# Fitting a helical minibinder to a DUF2141 protein

This site on a DUF2141 domain-containing protein from Bacteroidota posed a problem of mixed chemistry. Aromatic and aliphatic side chains lay across its strands and loops, interspersed with basic and acidic residues. A binder had to cover the oily patches without leaving nearby polar groups cut off from both water and a partner.

Target sequence: MQTVVLSGLGKKQGTLYIAWYNTEVNFKKQSTPVFTRSLAVDEQEQVSVVFENIPAGRYAIAVLLDQDGNKKMSTNLLGIPREKYGFSNNVYPAFRAANWKEASFELKNTDGEIRIRMK

Starting sequence of the 67-residue binder: SNAREVALLERYFAENPEAAERHQRAQMRYQRRFLQSRGVDFPEEDDDDEEDDAIFRELEAYLKAAQ

A model of the two together, with the target as the first chain:
Amino acid sequence: MQTVVLSGLGKKQGTLYIAWYNTEVNFKKQSTPVFTRSLAVDEQEQVSVVFENIPAGRYAIAVLLDQDGNKKMSTNLLGIPREKYGFSNNVYPAFRAANWKEASFELKNTDGEIRIRMK
Amino acid sequence: SNAREVALLERYFAENPEAAERHQRAQMRYQRRFLQSRGVDFPEEDDDDEEDDAIFRELEAYLKAAQ
């Protein structure tokens, strides 16, 4: 049993999307996740999501909060989306998404907690 | 170190608005792919992996040169 704890949600509302990847190629392209979850949020600061029966192995997690589904995407001066996002290992490069080397982690066959601070 | 890199990139983008636009497109493509893979529909737009890789290389080179 793995508990993903997402913090730093702020006063945002929308849909949280959580995806696990087990290969570098799929993580880079954000395609073919091996596990996913989505949930509605409304002004929570933190949520916890339980994933059961995750095999031991190497993974990376990406999380995005899609606010209101308005299909309008905006970014700051560095081209970073204004919607909250997160990566496993809490690595946030200044100009790009985290890569596999930065975000991937080894998962054992033990219950655990994975904390991601949204940005 | 991240704060220093952000400041350097903000200066670079202020001096190079074309690079800022290229970078913004790359980041929007990444986010769009993420949402599309989860069933969220977006207007059509061509992928351009070559353009995106080029701007990331440019920014990496700039940051390394500024160390």

All structures and effects on binding were computed predictions, and none was measured. Each mutant was compared with the parent sequence, meaning the best design up to that point. Edits always refer to the binder, and target residues are identified as such.

## The binder's helices

The first mutant, Leu9Arg/Gln31Met, changed the first and second helices. The starting design could not be placed reliably on the target, so neither old residue had known contacts. Once these edits were made, the predicted interaction was undermined, and they were dropped. The mutant's placement was also uncertain, leaving no structural explanation.

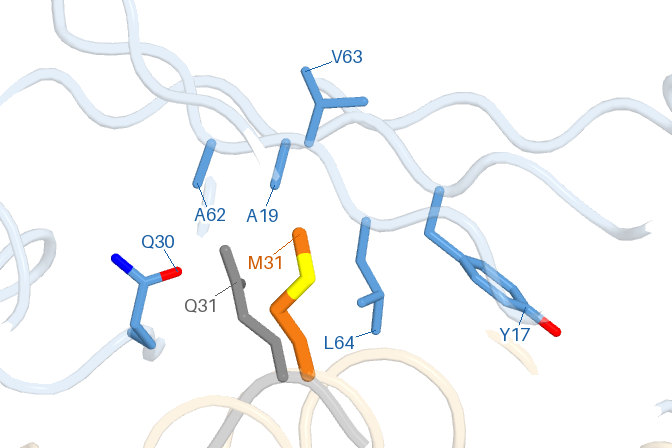
Gln31Met near target Tyr17, Gln30 and Leu64, with the old binder laid onto the new pose, the old side chain gray, the new one orange and target residues blue. The close-ups each come from a single predicted structure, whose polar contacts are dashed; the text follows the consensus of the predictions, so the two can differ.

Leu35Arg put a charge at a second-helix position whose partners were likewise unknown. Its effect on modelled binding was roughly neutral, and the parent sequence stayed. With the complex still unresolved, this said little about the position's preferences.

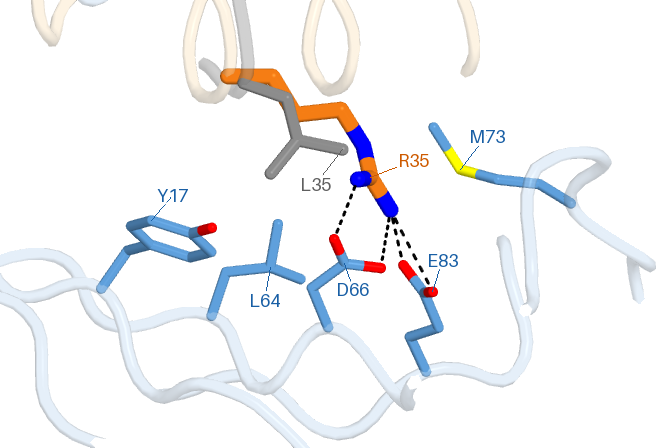
Leu35Arg with target Tyr17, Leu64, Asp66 and Glu83.

Glu5Asp shortened a first-helix acid with no assignable contacts. Following this edit, the complex showed essentially unchanged predicted binding. No dependable binding mode emerged, and Glu5 was retained.

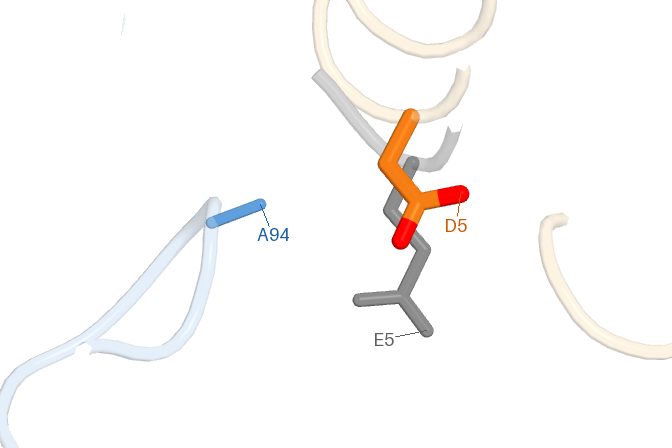
Glu5Asp beside target Ala94.

Phe34Lys/Leu35Ala/Leu63Pro replaced hydrophobic residues in the second and third helices, again without known partners. With these edits, computed binding suffered, and they were discarded. Losing nonpolar surface or putting proline in a helix could have hurt, but the geometry was too uncertain to tell.

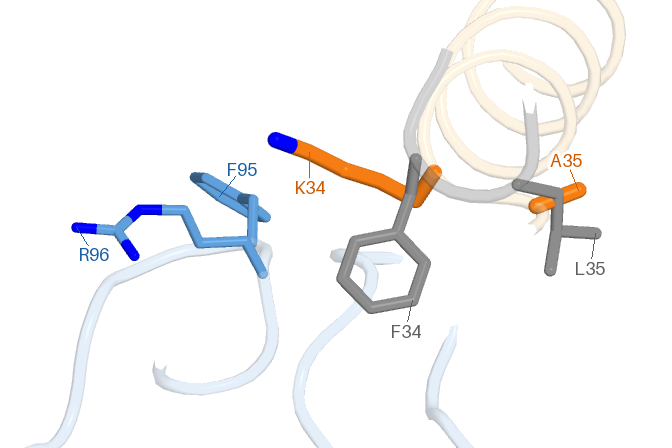
Phe34Lys/Leu35Ala near target Phe95 and Arg96, with the old binder laid onto the new pose.

Asn2Tyr/Tyr30Trp enlarged residues in the first and second helices, neither of which had established contacts. For this mutant, the predicted strength of binding grew, and it became the parent sequence. The binder now had a defined position: Tyr2 lay against target Tyr92, Ala94 and Lys119, and Trp30 against target Gln30, Phe87 and Ala97. The rings plausibly anchored separate parts of the binder, although neither edit was tested alone.

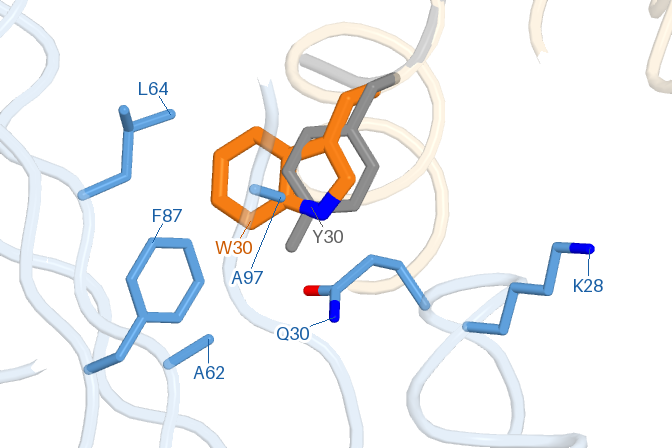
Tyr30Trp among target Gln30, Ala62, Phe87 and Ala97.

## The second helix across the target's strands

Gln31Arg replaced a glutamine that rested on target Leu64, Met73 and Glu83. Once it was made, the modelled interaction was strengthened, and the edit was carried forward. Arg31 formed salt bridges with target Asp66 and Glu83, hydrogen-bonded to the backbone of target Asn70 and Lys72, and kept contact with target Met73. Arginine probably suited this spot because its stem could lie along the methionine while its charged tip reached the acids.

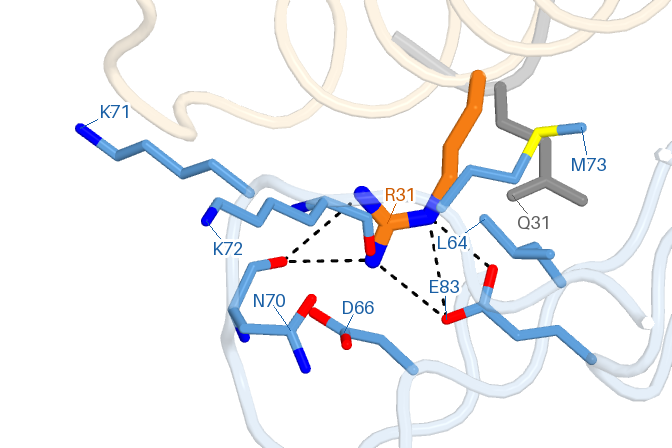
Gln31Arg with target Asp66, Asn70, Lys72, Met73 and Glu83.

Trp30Ala/Phe42Gln changed the tryptophan on target Gln30, Phe87 and Ala97, along with a loop phenylalanine touching target Lys71. The effect on predicted binding was strongly detrimental, and the parent sequence stood. Neither replacement held a stable contact, and binder Phe34 and Asp41 lost contacts with target Val63 and Lys71, respectively. Lost aromatic packing was the likely cause, though the cost could not be divided between the edits.

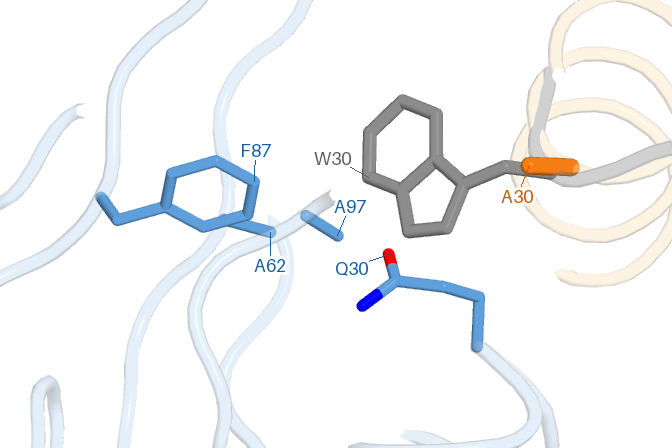
Trp30Ala facing target Gln30, Ala62, Phe87 and Ala97.

Arg38Ser shortened a residue that lay against target Tyr17 and Thr36 and hydrogen-bonded to the latter. Following this edit, the complex showed improved computed binding, so serine was kept. Ser38 touched only target Tyr17, but binder Val40 now also reached that ring, Ser37 hydrogen-bonded to target Tyr21, and Arg33 met target Gln30. Removing the charged group may have let this end of the helix settle more favorably.

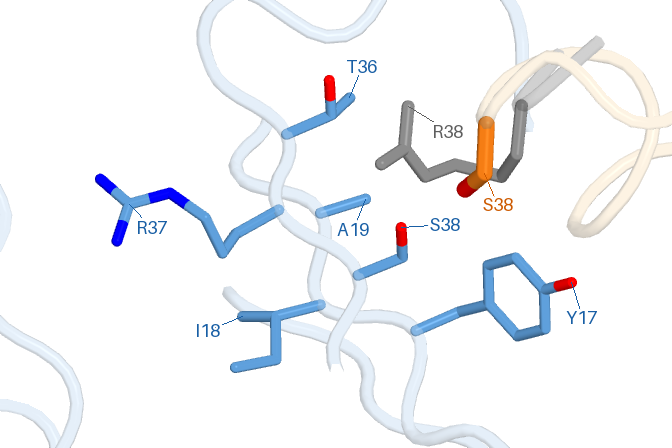
Arg38Ser near target Tyr17, Thr36 and Arg37.

## The target's loops and adjoining strands

Glu5Arg/Ala26Tyr/Gln27Asn came next. Glu5 had grazed target Ala94, Ala26 had lacked a regular partner, and Gln27 had rested on target Met73 and Pro81. With this combination, predicted binding improved, and all three edits entered the parent sequence. Arg5, Tyr26 and Asn27 hydrogen-bonded to the target backbone at Pro93, Ala97 and Gly79, respectively. Tyr26 also leaned on target Arg96, while Asn27 preserved the earlier packing. Satisfying exposed loop backbone probably helped, but no single edit could be credited.

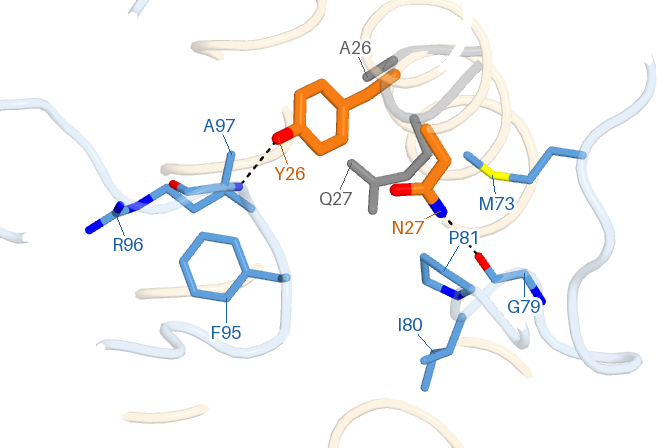
Ala26Tyr/Gln27Asn with target Gly79, Pro81, Arg96 and Ala97.

Arg31Trp put an aromatic ring in place of the arginine paired with target Asp66 and Glu83. For this mutant, the expected strength of binding shrank, and Arg31 stayed. Tryptophan contacted target Leu64, Met73, Pro81, Tyr85 and Phe87, but the binder shifted. Its first helix gained contacts with target Phe95, while Tyr2 lost those with target Tyr85, Tyr92 and Lys119. The added packing apparently did not repay the lost salt bridges and the displacement.

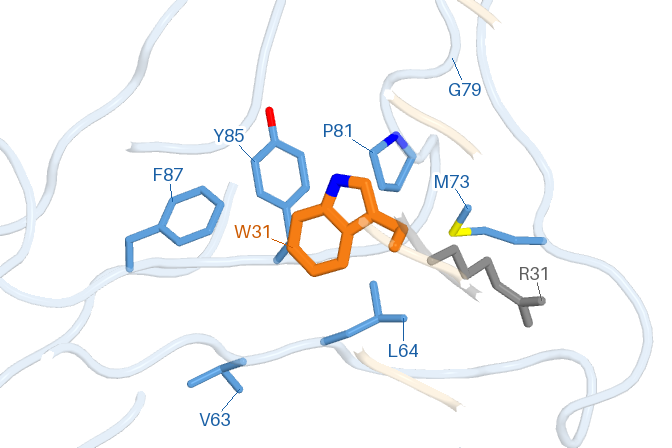
Arg31Trp among target Leu64, Met73, Pro81, Tyr85 and Phe87.

Phe13Tyr/Ala20Gly altered a first-helix ring lying on target Leu78 and Ile80 and a second-helix alanine just brushing that leucine. Once these edits were made, the predicted interaction was severely undermined, and both were rejected. Tyr13 kept only target Ile80, and Gly20 still grazed target Leu78. That small change hardly explained so large a loss. A hydroxyl in oily surroundings, or a helix loosened by glycine, might have contributed.

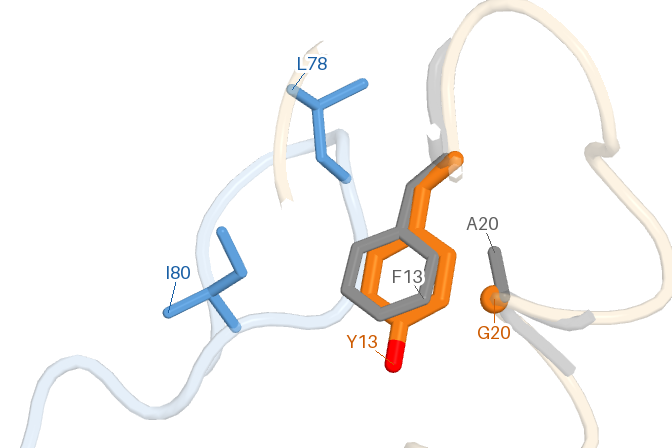
Phe13Tyr/Ala20Gly beside target Leu78 and Ile80.

His23Asn/Phe56Asn changed a histidine that touched target Phe95 and hydrogen-bonded to its backbone, and a third-helix ring lying on target Phe95 and Arg96. The effect on modelled binding was favorable, and the pair was adopted. Asn23 bridged the backbones of target Gly79 and Phe95, while Asn56 kept contact with target Arg96. Elsewhere, binder Asp53 and Glu60 gained salt bridges with target Lys28 and Arg96, respectively. Together, these polar links may have outweighed the lost ring packing.

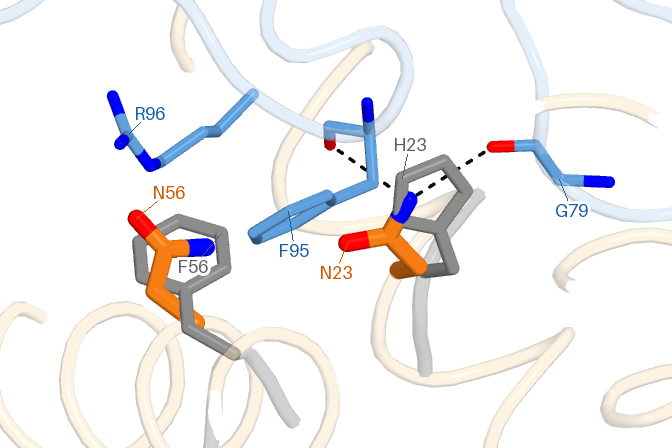
His23Asn/Phe56Asn with target Gly79, Phe95 and Arg96.

Arg31Glu/Glu60Asp changed the partner of target Asp66 and Glu83, plus a glutamate that touched target Phe95 and paired with target Arg96. Here computed binding suffered, and the parent sequence was retained. Glu31 still lay on target Leu64 and Met73 but brought a negative charge close to target Glu83. Asp60 kept its salt bridge and lost its packing. Charge reversal at position 31 was a plausible cause, although it was not isolated.

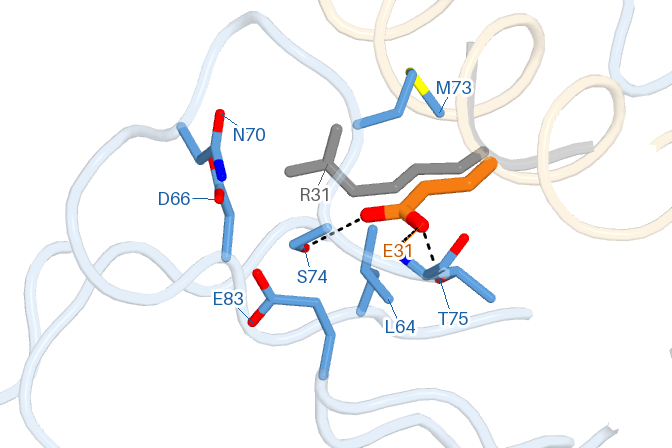
Arg31Glu near target Leu64, Asp66, Met73 and Glu83.

## Polar positions along the binder

Glu21Met replaced a second-helix acid that made no lasting target contact. For this mutant, the predicted strength of binding persisted at about the same level, and the edit was not kept. Methionine found no partner either, which probably explained the indifference.

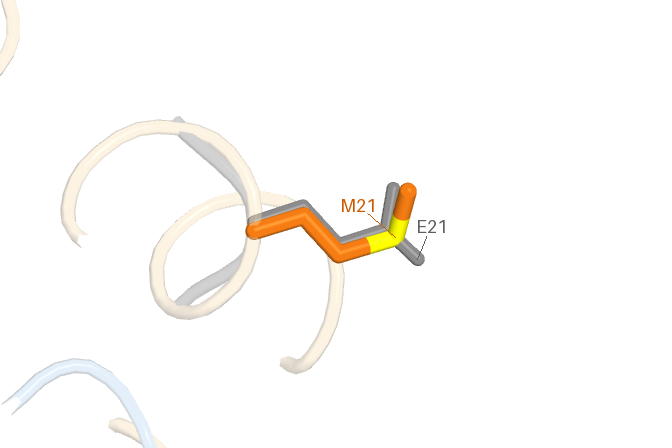
Glu21Met, with no target residue close enough to be drawn.

Glu50Ala trimmed a third-helix acid that also lacked a consistent partner. Once it was made, the modelled interaction was largely preserved, and the parent sequence stayed. Ala50 did not engage the target, suggesting that this charge mattered little to the interface.

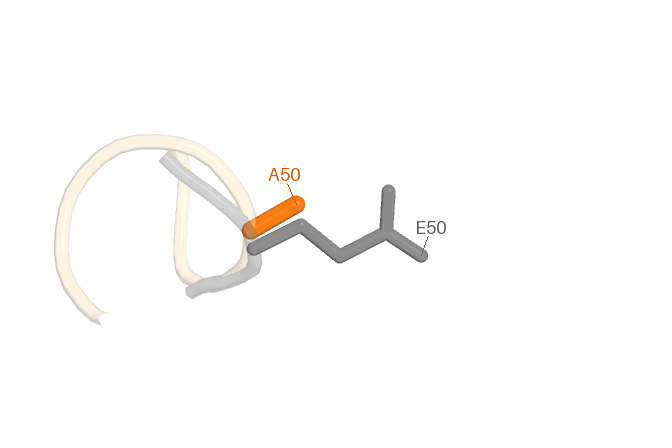
Glu50Ala, with no target residue near enough to show.

Arg31Trp was then made in the newer parent sequence, where arginine touched target Leu64 and Met73 and paired with target Asp66 and Glu83. Following the edit, the complex showed impaired predicted binding, and arginine was retained. The ring found the same nonpolar partners as before, while binder Tyr2, Phe13 and Asn27 lost contacts with target Tyr85, Ile80 and Pro81, respectively. A loss in both backgrounds suggested that charge pairing was worth more here than broader packing.

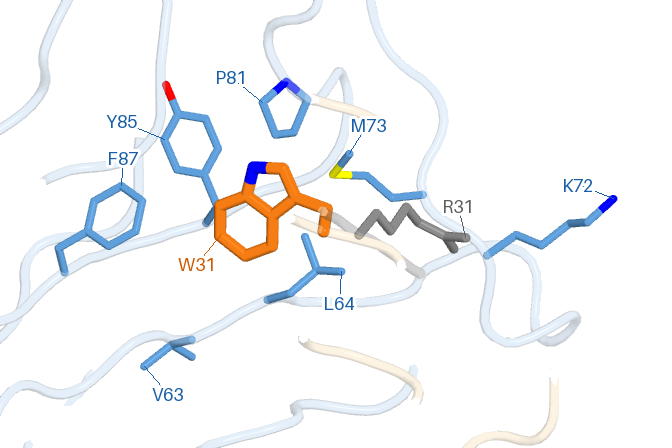
Arg31Trp with target Leu64, Met73, Pro81, Tyr85 and Phe87.

In Arg33Lys/Ser37Asn, the old arginine had hydrogen-bonded to target Gln30 and the backbone of target Lys29. The serine had bonded to target Tyr21 and touched target Pro33. Computed binding was practically unaffected by the pair, which was not adopted. Lys33 only skimmed the arginine's partners, whereas Asn37 kept the serine's contacts and added a bond to the backbone of target Gln30. The gain and loss may have cancelled.

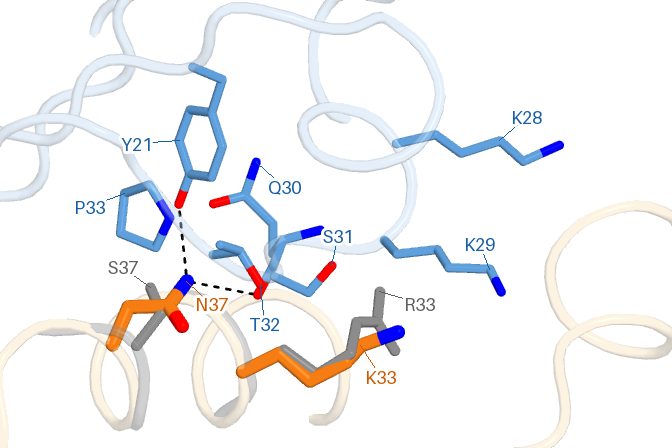
Arg33Lys/Ser37Asn near target Tyr21, Lys29, Gln30 and Pro33.

Gln24Arg/Ser38Met/Asp41Glu changed residues that had, in turn, hydrogen-bonded to target Thr75, touched target Tyr17 and made a backbone hydrogen bond to target Lys71. For this mutant, the expected strength of binding held roughly level, leaving the parent sequence in place. Arg24 bonded to the backbone of target Leu77, and Met38 spread over target Tyr17, Ile18 and Thr36, but Glu41 scarcely reached target Lys71. Position 38 thus seemed able to accept a long neutral side chain, so size alone was unlikely to explain the earlier gain from serine.

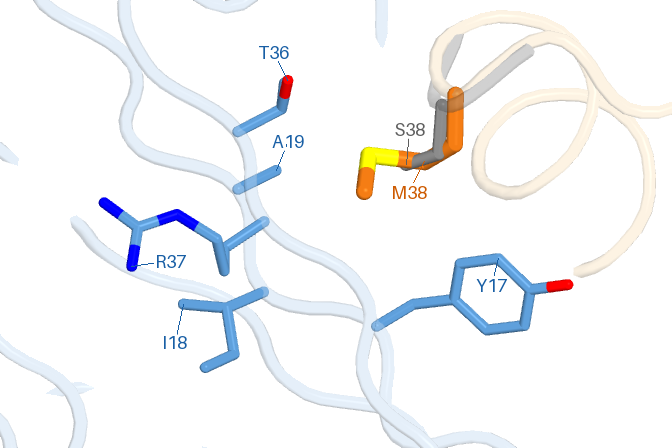
Ser38Met beside target Tyr17, Ile18 and Thr36.

In Glu10Gln/Gln24Arg/Glu44Pro, Glu10 had rested on target Leu78, Gln24 had bonded to target Thr75, and loop residue Glu44 had lacked a stable contact. Once the edits were made, the predicted interaction remained much as in the parent sequence, and none was carried forward. Gln10 moved to target Ile80, Arg24 grazed target Gly79, and Pro44 stayed unengaged. The hydrogen bond to target Thr75 again appeared dispensable.

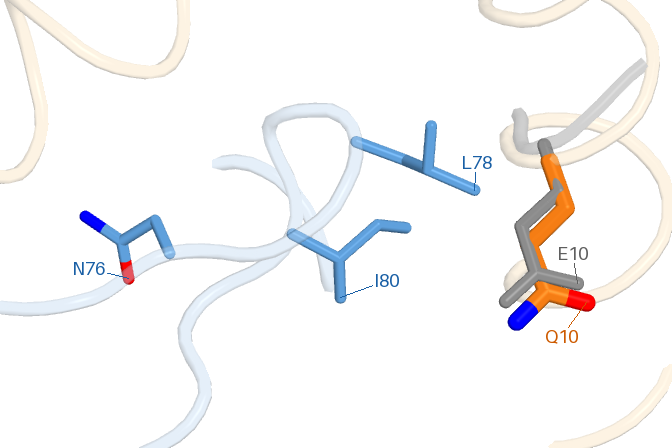
Glu10Gln near target Asn76, Leu78 and Ile80.

## The whole interface

The best design carried Asn2Tyr/Glu5Arg/His23Asn/Ala26Tyr/Gln27Asn/Tyr30Trp/Gln31Arg/Arg38Ser/Phe56Asn. It was predicted to bind far better than the starting design, and its interface was modelled with confidence.

Final sequence: SYARRVALLERYFAENPEAAERNQRYNMRWRRRFLQSSGVDFPEEDDDDEEDDAINRELEAYLKAAQ

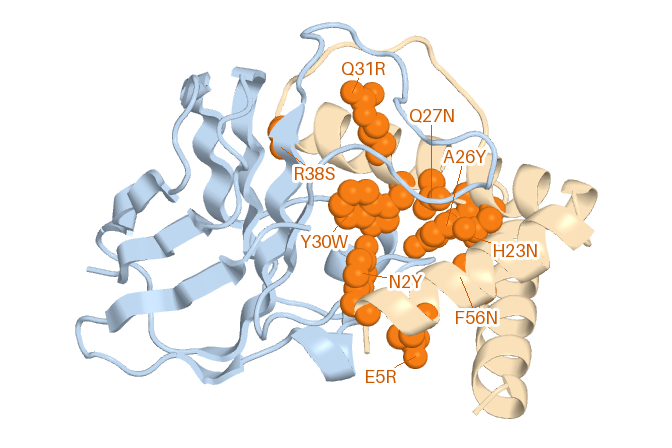
The final complex, with the target pale blue, the binder pale orange and side chains that differ from the start shown as orange spheres.

The predictions favored a second helix that laid Trp30, Phe34 and Leu35 over the target's strands around Tyr17, Ala62, Leu64 and Phe87. The best-isolated preference was for arginine at binder position 31, pairing with target Asp66 and Glu83. At position 38, serine was preferred to arginine.

Along the target's loops, the favored design placed Tyr2 against target Tyr92 and covered target Leu78, Ile80 and Phe95 with binder Leu9, Phe13, Leu59 and Leu63. Binder Arg5, Asn23, Tyr26 and Asn27 supplied hydrogen bonds to the target backbone, and third-helix acids met target Lys28, Lys29 and Arg96. These assignments rested on grouped edits or modelled contacts alone. Binder positions 21 and 50 tolerated the substitutions tried.

The predictions argued against tryptophan at position 31 and, less directly, an acid there. They also disfavored stripping the rings from positions 30 and 42 together, or combining tyrosine at 13 with glycine at 20.